Researcher: The target is a phage terminase from Gammaproteobacteria, with this sequence: MPHKFKAYIAGFGSGKTWVGCGGICKGIWEHPSINQGYFAPTYPQIRDIFYPTVEEVAADWGLNVKINEGNKEVHFYYGRQYRGTTICRSMEKPQTIVGFKIGNALVDELDILPKEKARTAWRKIIARMRYKIDGLRNGIDVTTTPEGFKICLRAVC

The starting minibinder is: DPKVTVIVYDKDGNLLGEISMPPDADEIVVAVDDLVVEIRRIRTDKGTTFIIIIYDRKTGKQIVAFIVKFDKNGDLELLVVSKNYDDLKDF

Here is the predicted structure of the unmutated complex.
């Protein structure tokens, strides 16, 4: 039942990041040649939460990952077959959100950024959403935890 | 056609609700657990704007709001989020 995975709850890591990683893995299976983006407020969130979470979730989806920490990329494989890449950037350094194209994005919790830096990061993320192929609806998932609830907004073109 | 979906989970990650705007509606208000999700769609010749406001059902306190704009071709143009909708009125 691959198309029902977004409701799956296996909750050993951060719940909101874990849910978003399911969406990433679904995208890897559905559109294997596209790049996806993962954006978090800070690089430690990428390193300490996203990388281990996506590796665990990918295994549940039958995927292997190789994490390139120097390039801040997660490379997905099915066996030896390359399936896709998630490009990771921190929103506190929005000047790094340049020079690549993505078809879909996960934007994780904006809880610590100044308002103007968050606005700059959003503009740059949207500008990267230029990867157009037949059958792909470009979209952004935004996760946030206001008042302890976990909320995901999914916006699809 | 552009689409927005709001997905709400509890603190343990259990799904509480998944809310999408019906194709023939321009405004919905749905209670999900202790929250109310309000989605409004505004269509113009320049594109489609969604306004999403989520508030505490008991107190009426807004906890998060989104504005999502798609251009006339259906491409994403703007997405902003704030815990206070008044911060978003300039968009």
């Amino acid at each position: 039942m691959p198309h029902k995975f977004k409701a799956y709850i296996a909750g050993f890591g951060s719940g909101k990041t874990w849910v978003g990683c399911g969406g990433i893995c679904k995208g890897i299976w559905e559109h294997p040649s596209i790049n996806q983006g993962y954006f978090a407020p800070t690089y430690p969130q990428i390193r300490d939460i996203f990388y281990p979470t996506v590796e665990e979730v990918a295994a549940d989806w039958g995927l292997n990952v190789k994490i390139n920490e120097g390039n801040k990329e997660v490379h997905f494989y099915y066996g030896r077959q390359y399936r896709g890449t998630t490009i990771c950037r921190s929103m506190e350094k929005p000047q790094t959100i340049v020079g690549f194209k993505i078809g879909n994005a996960l934007v994780d919790e904006l809880d610590i950024l100044p308002k103007e830096k968050a606005r700059t990061a959003w503009r740059k993320i949207i500008a990267r959403m230029r990867y157009k192929i037949d059958g792909l609806r470009n979209g952004i998932d935004v996760t946030t935890t206001p008042e302890g609830f976990k909320i995901c907004l999914r916006a699809v073109c | 056609d552009p689409k927005v979906t709001v997905i709400v989970y509890d603190k343990d990650g259990n799904l509480l609700g998944e809310i999408s705007m019906p194709p023939d509606a321009d405004e919905i208000v749905v209670a999900v657990d202790d929250l109310v999700v309000e989605i409004r769609r505004i269509r113009t010749d320049k594109g489609t704007t969604f306004i999403i406001i989520i508030y505490d059902r008991k107190t009426g306190k807004q906890i998060v709001a989104f504005i999502v704009k798609f251009d006339k071709n259906g491409d994403l143009e703007l997405l902003v989020v704030s815990k206070n909708y008044d911060d978003l009125k300039d968009f």

How does it sit on the target?

Modeller: All the structures and outcomes here are computed predictions, so real binding may differ. The binder's first strand pairs with a target strand, through backbone hydrogen bonds from Lys3, Thr5, Ile7 and Tyr9 to the target's Val156, Arg154, Cys152 and Lys150. Binder side chains including Phe66, Leu76 and Leu79 cover a hydrophobic surface, while Lys61 and Asp75 form salt bridges with target Glu147 and Lys132.

Researcher: Take Lys61 to Gln with Phe66 to Met in the binder. Lys61 reaches target Glu147 from a loop, and Phe66, in strand 6, lies against target Val142 and Leu153. Is this variant better, worse or the same as the start?

Modeller: Worse, by prediction. The salt bridge goes, and Met66 keeps only target Leu153. Methionine may cover this surface less fully than a ring, though the two replacements aren't tested separately.

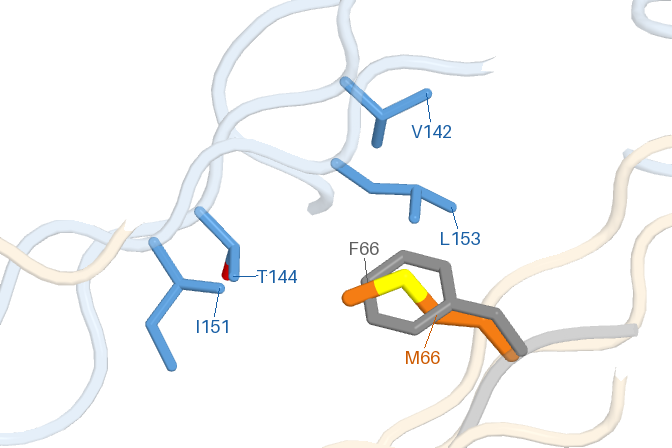
Phe66 to Met, with the old side chain gray, the new one orange, and target Val142, Thr144, Ile151 and Leu153 blue. Here and below, any dashes link polar atoms that lie close in one sampled model; the text goes by what most predictions agree on, which may be fewer bonds.

Researcher: In strand 1, Ile7 rests on target Cys152 and Val8 grazes target Lys150. Would Ile7 to Val with Val8 to Glu be a gain or a loss?

Modeller: Neither, as modelled. Val7 gives up the side-chain contact but keeps the backbone hydrogen bond, and Glu8 only skims target Phe149 and Lys150. The strand pairing probably matters more than these side chains.

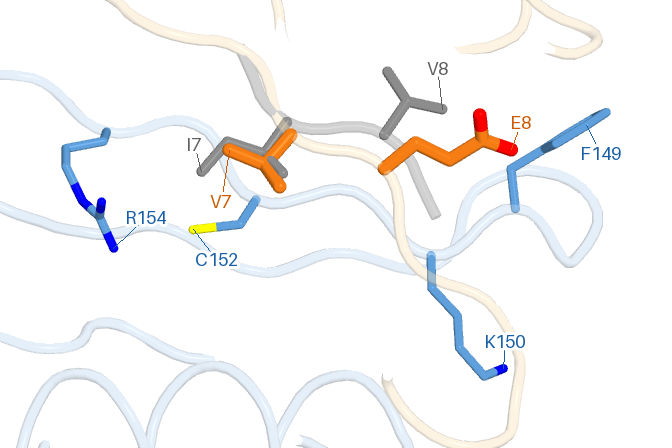
Ile7 to Val and Val8 to Glu, with target Phe149, Lys150, Cys152 and Arg154.

Researcher: Is binding worse or better with Lys61 to Phe and Leu76 to Ile? Lys61 has its salt bridge, and Leu76, also in a loop, contacts target Ile126 and Ile140.

Modeller: Neither; predicted binding is about unchanged. Phe61 has no lasting contact, while Ile76 keeps both partners and adds target Ala155 and Cys157. Either the salt bridge matters little or the extra packing offsets its loss.

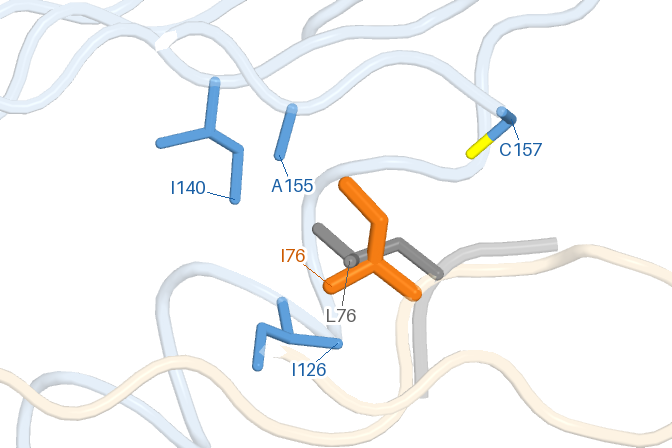
Leu76 to Ile, among target Ile126, Ile140, Ala155 and Cys157.

Researcher: Val4, in strand 1, sits against target Ala155. Would the Val4 to Gln variant be a stronger or a weaker candidate?

Modeller: Far weaker, the prediction suggests. Gln4 touches target Leu153 as well as Ala155, but the binder's Asp1 loses its hydrogen bond to target Arg137, and other contacts shift. The likely cost is a polar amide among hydrophobic groups that cannot satisfy its hydrogen bonding.

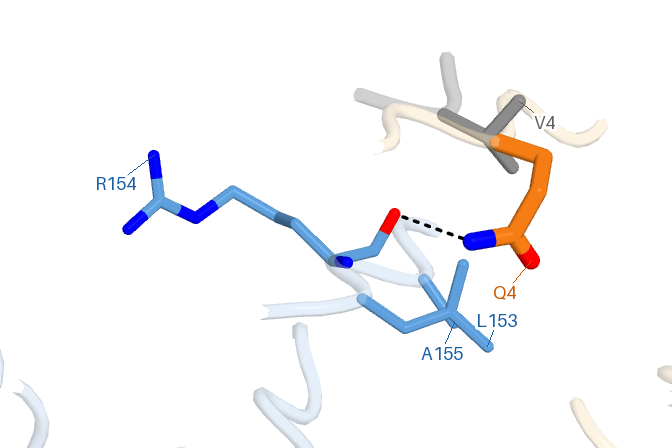
Val4 to Gln, beside target Leu153, Arg154 and Ala155.

Researcher: The binder's loop residue Gly74 brushes target Cys157. Is Gly74 to Phe better, worse or the same as the running best?

Modeller: It is predicted to be worse. The ring gains no firm contact, and binder Lys11 leaves target Gly148. Contacts explain little here; the loop may need a backbone shape that glycine adopts more easily.

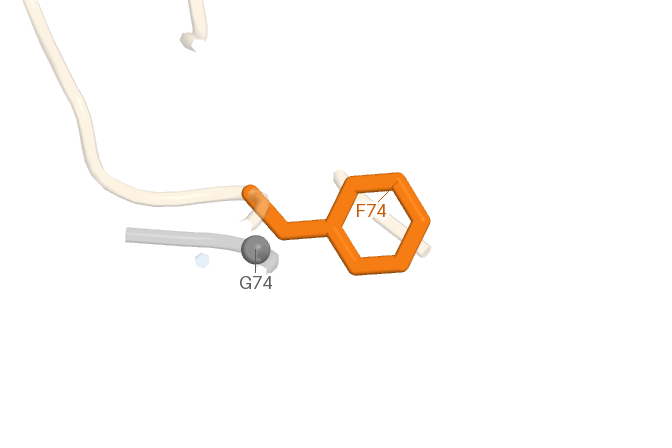
Gly74 to Phe, with no target residue near enough to be drawn.

Researcher: Ile7 contacts target Cys152, and Leu79, in strand 7, nestles against target Trp122, Ile140 and Val142. Would Ile7 to Thr with Leu79 to His be a gain or a loss?

Modeller: An expected loss. Thr7 retains only the backbone hydrogen bond, and His79 loses target Ile140. Polar histidine plausibly suits this greasy patch less than leucine, although either replacement could contribute.

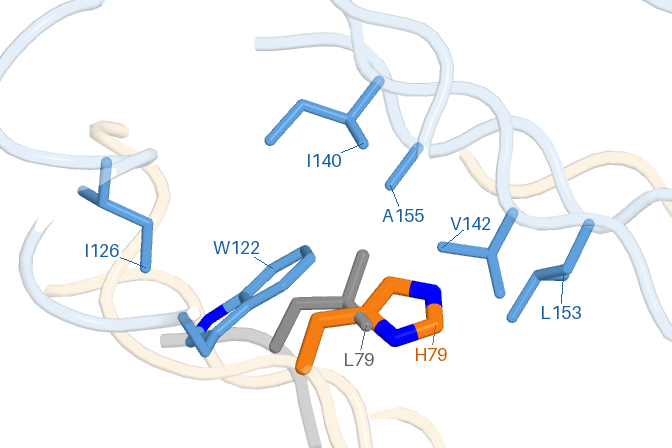
Leu79 to His, with target residues including Trp122, Ile140 and Val142.

Researcher: Is binding worse or better with Leu15 to Met and Val64 to Ile? Leu15, in a loop, has no stable target contact, and Val64, in strand 6, meets target Pro146.

Modeller: Neither; it is computed to be about level. Ile64 adds target Thr144, while binder Ile7 and Lys11 lose packing contacts. Small gains and losses may cancel.

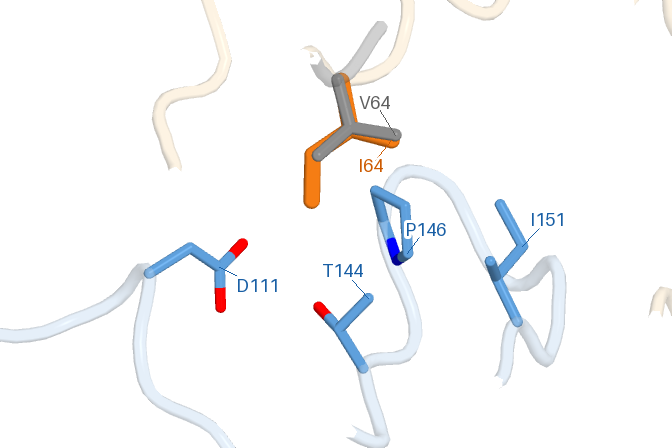
Val64 to Ile, near target Asp111, Thr144, Pro146 and Ile151.

Researcher: Val8 lightly touches target Lys150, and Glu18, in strand 2, has no regular partner on the target. Would Val8 to Thr with Glu18 to Gln make a stronger or a weaker candidate?

Modeller: Neither; it seems equivalent in the prediction. Thr8 settles against target Ile151, and Gln18 stays unengaged. Both replacements roughly preserve shape, which may be why they are tolerated.

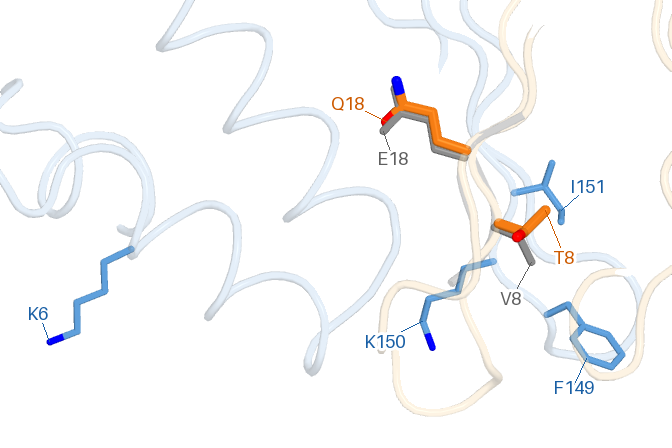
Val8 to Thr and Glu18 to Gln, with target Lys6, Phe149, Lys150 and Ile151.

Researcher: Phe66 covers target Val142 and Leu153, and Val81, in strand 7, touches target Leu110. Is Phe66 to Met with Val81 to Trp better, worse or the same?

Modeller: Worse, as computed. Trp81 adds target Trp122 and Val142, but Met66 loses Val142, and binder Ile52 loses target Leu153. Both variants with Met66 fall behind, which suggests the phenylalanine matters without isolating its effect.

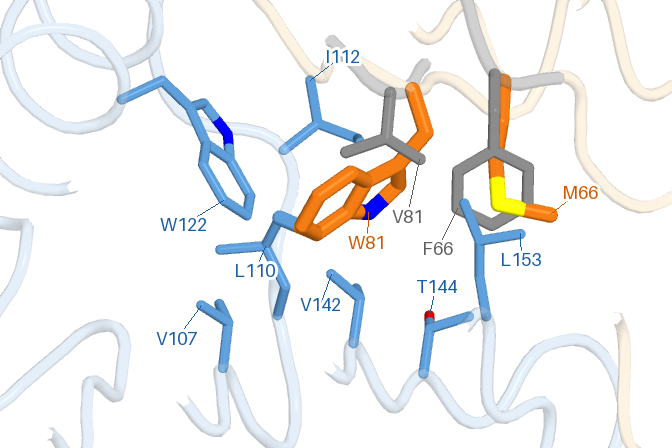
Val81 to Trp and Phe66 to Met, with target residues including Leu110, Trp122, Val142 and Leu153.

Researcher: Glu77, in strand 7, just reaches target Ile126. Would Glu77 to Trp be a gain or a loss?

Modeller: A large predicted loss. Trp77 merely grazes target Trp122 and Ile126, and its binder neighbour Leu76 comes off Ile126. The bulky ring seems to disturb existing packing while supplying little of its own.

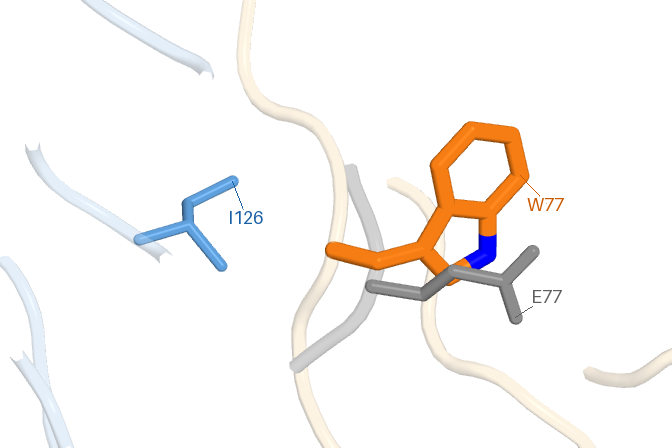
Glu77 to Trp, beside target Ile126.

Researcher: Starting from that same glancing contact with target Ile126, is binding worse or better with Glu77 to Asp?

Modeller: Better, by prediction, so this becomes the running best and Asp77 is carried forward. It only brushes target Trp122 and Ile126, so the contacts don't explain the gain. A shorter side chain with the same charge may simply fit more easily.

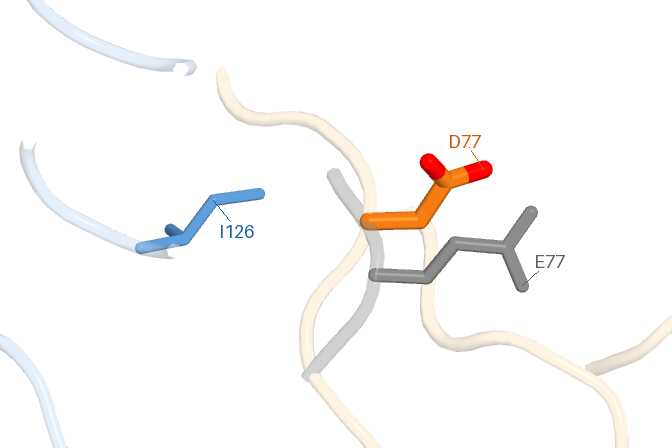
Glu77 to Asp, beside target Ile126.

Researcher: Phe91, at the binder's tail, leans on target Arg119. Would Phe91 to Gln make a stronger or a weaker candidate?

Modeller: Neither, the model suggests. Gln91 skims target Lys115 and Arg119. The terminal ring's packing appears dispensable, perhaps because chain ends tend to be mobile.

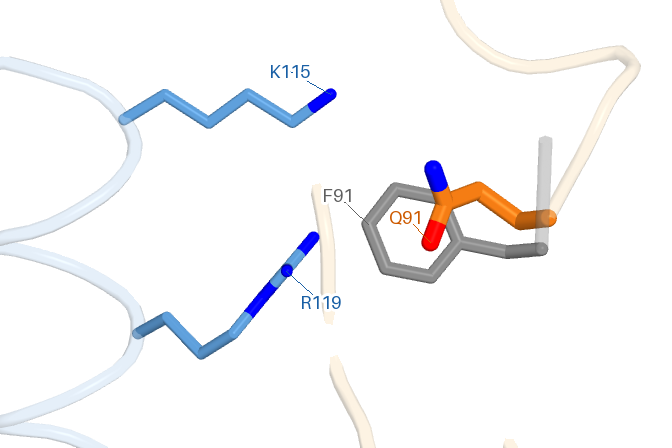
Phe91 to Gln, near target Lys115 and Arg119.

Researcher: Thr5 pairs with the backbone of target Arg154, and Leu16, in strand 2, lies on target Phe149. Is Thr5 to Lys with Leu16 to Tyr better, worse or the same as the running best?

Modeller: Far worse in the prediction. Lys5 keeps the backbone bond, Tyr16 has no stable contact, and binder Val8 and Phe66 come away from target Ile151. Repulsion between Lys5 and target Arg154 is one possible cause, and tyrosine's bulk another.

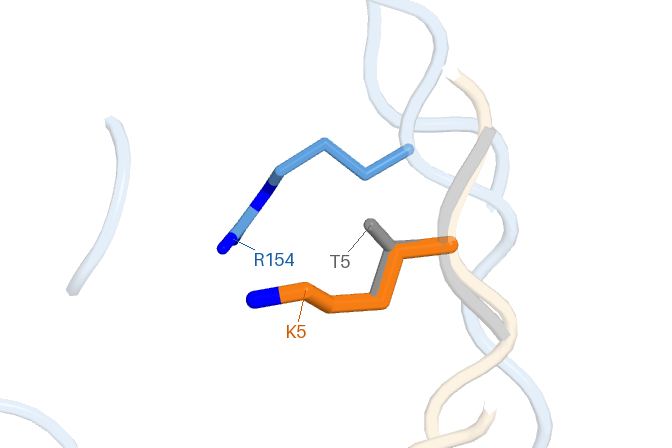
Thr5 to Lys, beside target Arg154.

Researcher: The binder's loop residue Asp12 grazes target Ala7, Gly11 and Lys150, while Leu79 now rests on target Trp122 and Val142. Would Asp12 to Glu with Leu79 to Glu be a gain or a loss?

Modeller: A large loss, as modelled. Glu12 brushes target Lys16, and Glu79 keeps leucine's partners. Burying a charge against hydrophobic residues is the likelier cost, consistent with the histidine variant, though neither changes position 79 alone.

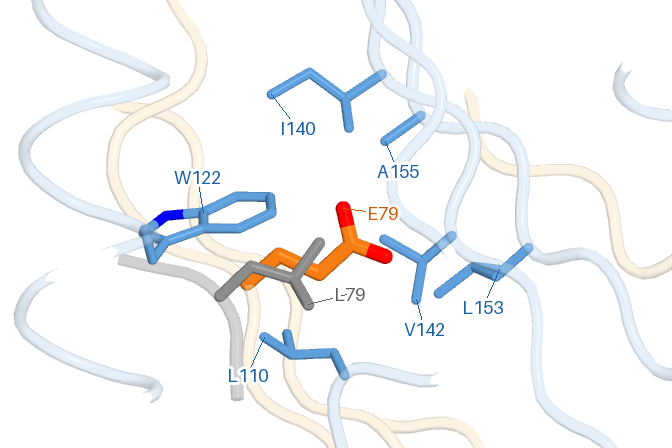
Leu79 to Glu, with target residues including Trp122, Ile140 and Val142.

Researcher: Asn14, in a binder loop, makes no lasting target contact. Is binding worse or better with Asn14 to Glu?

Modeller: Neither; it is expected to stay about the same. Glu14 makes no lasting contact either, so its charge probably remains in water.

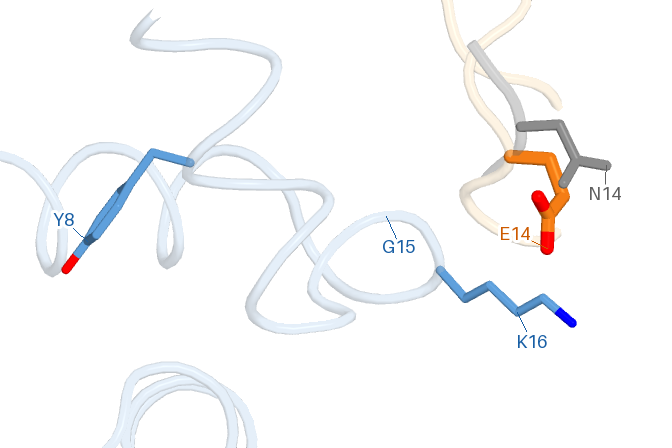
Asn14 to Glu, with target Tyr8, Gly15 and Lys16.

Researcher: Its neighbour Leu15 is similarly unengaged. Would Leu15 to Arg make a stronger or a weaker candidate?

Modeller: Weaker, it seems from the prediction. Arg15 finds no stable partner, so the contacts offer no explanation. Since the variant with methionine here holds level, the positive charge may be unwelcome.

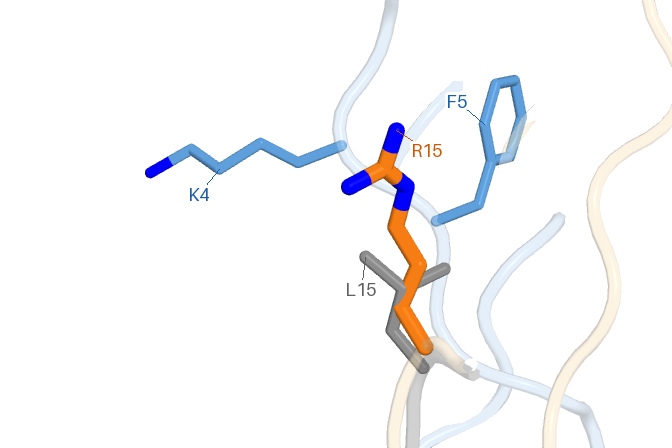
Leu15 to Arg, with target Lys4 and Phe5.

Researcher: Pro2, just before strand 1, skims target Val156 and Cys157, and Val64 meets target Pro146. Is Pro2 to Tyr with Val64 to Met better, worse or the same?

Modeller: Far worse, as computed. Tyr2 only grazes target Val156, Met64 adds target Thr144, and binder Val4 and Phe70 both lose target Ala155. Removing proline's rigidity might loosen that end of the interface, but methionine could share the blame.

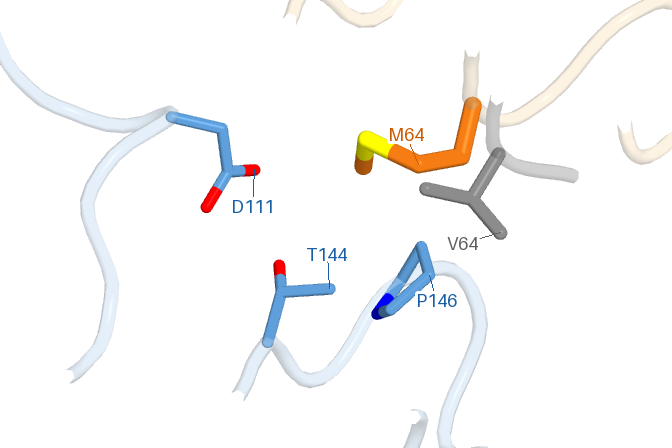
Val64 to Met, near target Asp111, Thr144 and Pro146.

Researcher: Leu16 lies on target Phe149, and Leu78, in strand 7, brushes target Trp122. Would Leu16 to Ala with Leu78 to Gly be a gain or a loss?

Modeller: A predicted gain, and both replacements join the running best. Ala16 leaves target Phe149, which binder Asp34 and Asp56 now contact, and binder Leu35 gains target Ile151. Gly78 just reaches target Ile126. Trimming bulk may let the surfaces settle together, though neither replacement can be credited alone.

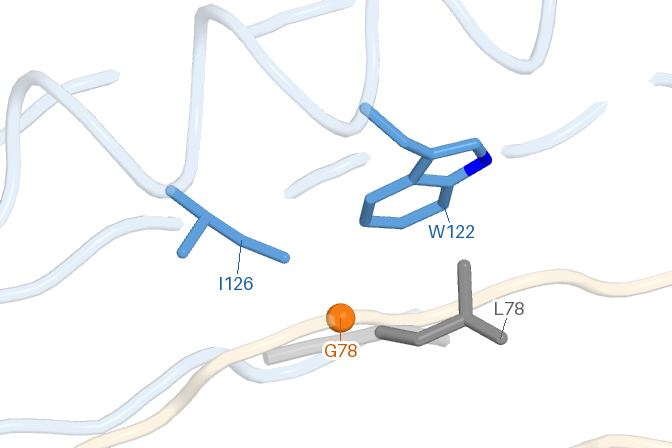
Leu78 to Gly, near target Trp122 and Ile126.

Researcher: Which design is best overall?

Modeller: The one carrying Leu16 to Ala, Glu77 to Asp and Leu78 to Gly. It is predicted to be far better than the start, with a confidently modelled interface. Its sequence is: DPKVTVIVYDKDGNLAGEISMPPDADEIVVAVDDLVVEIRRIRTDKGTTFIIIIYDRKTGKQIVAFIVKFDKNGDLDGLVVSKNYDDLKDF

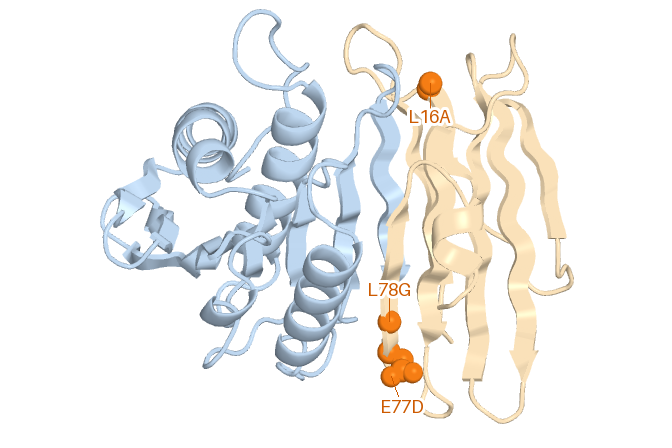
The final complex, with the target pale blue, the binder pale orange and side chains that differ from the start as orange spheres.

Researcher: What does this target want from a binder?

Modeller: The predictions favor a strand that pairs through binder positions 3, 5, 7 and 9 with the target's Lys150 to Val156 stretch, backed by hydrophobic side chains. Those include Val4 on target Ala155, Phe66 on target Val142 and Leu153, leucine or isoleucine at 76 on target Ile126 and Ile140, and Leu79 on target Trp122. Around them, the best design has salt bridges from Lys61 to target Glu147, Asp75 to target Lys132, and Asp90 to target Lys115 and Arg119, though none is shown to be essential.

They also favor less bulk in places on the binder: a short acidic residue at 77, and small residues at 16 and 78 together. They disfavor glutamine at 4, arginine at 15, and large rings at 74 or 77. Less certainly, because the evidence comes from paired replacements, they disfavor polar or charged residues at 79, methionine at 66, Lys5 with Tyr16, and Tyr2 with Met64. Matching each side chain's size and polarity to its surroundings appears to matter more than adding contacts.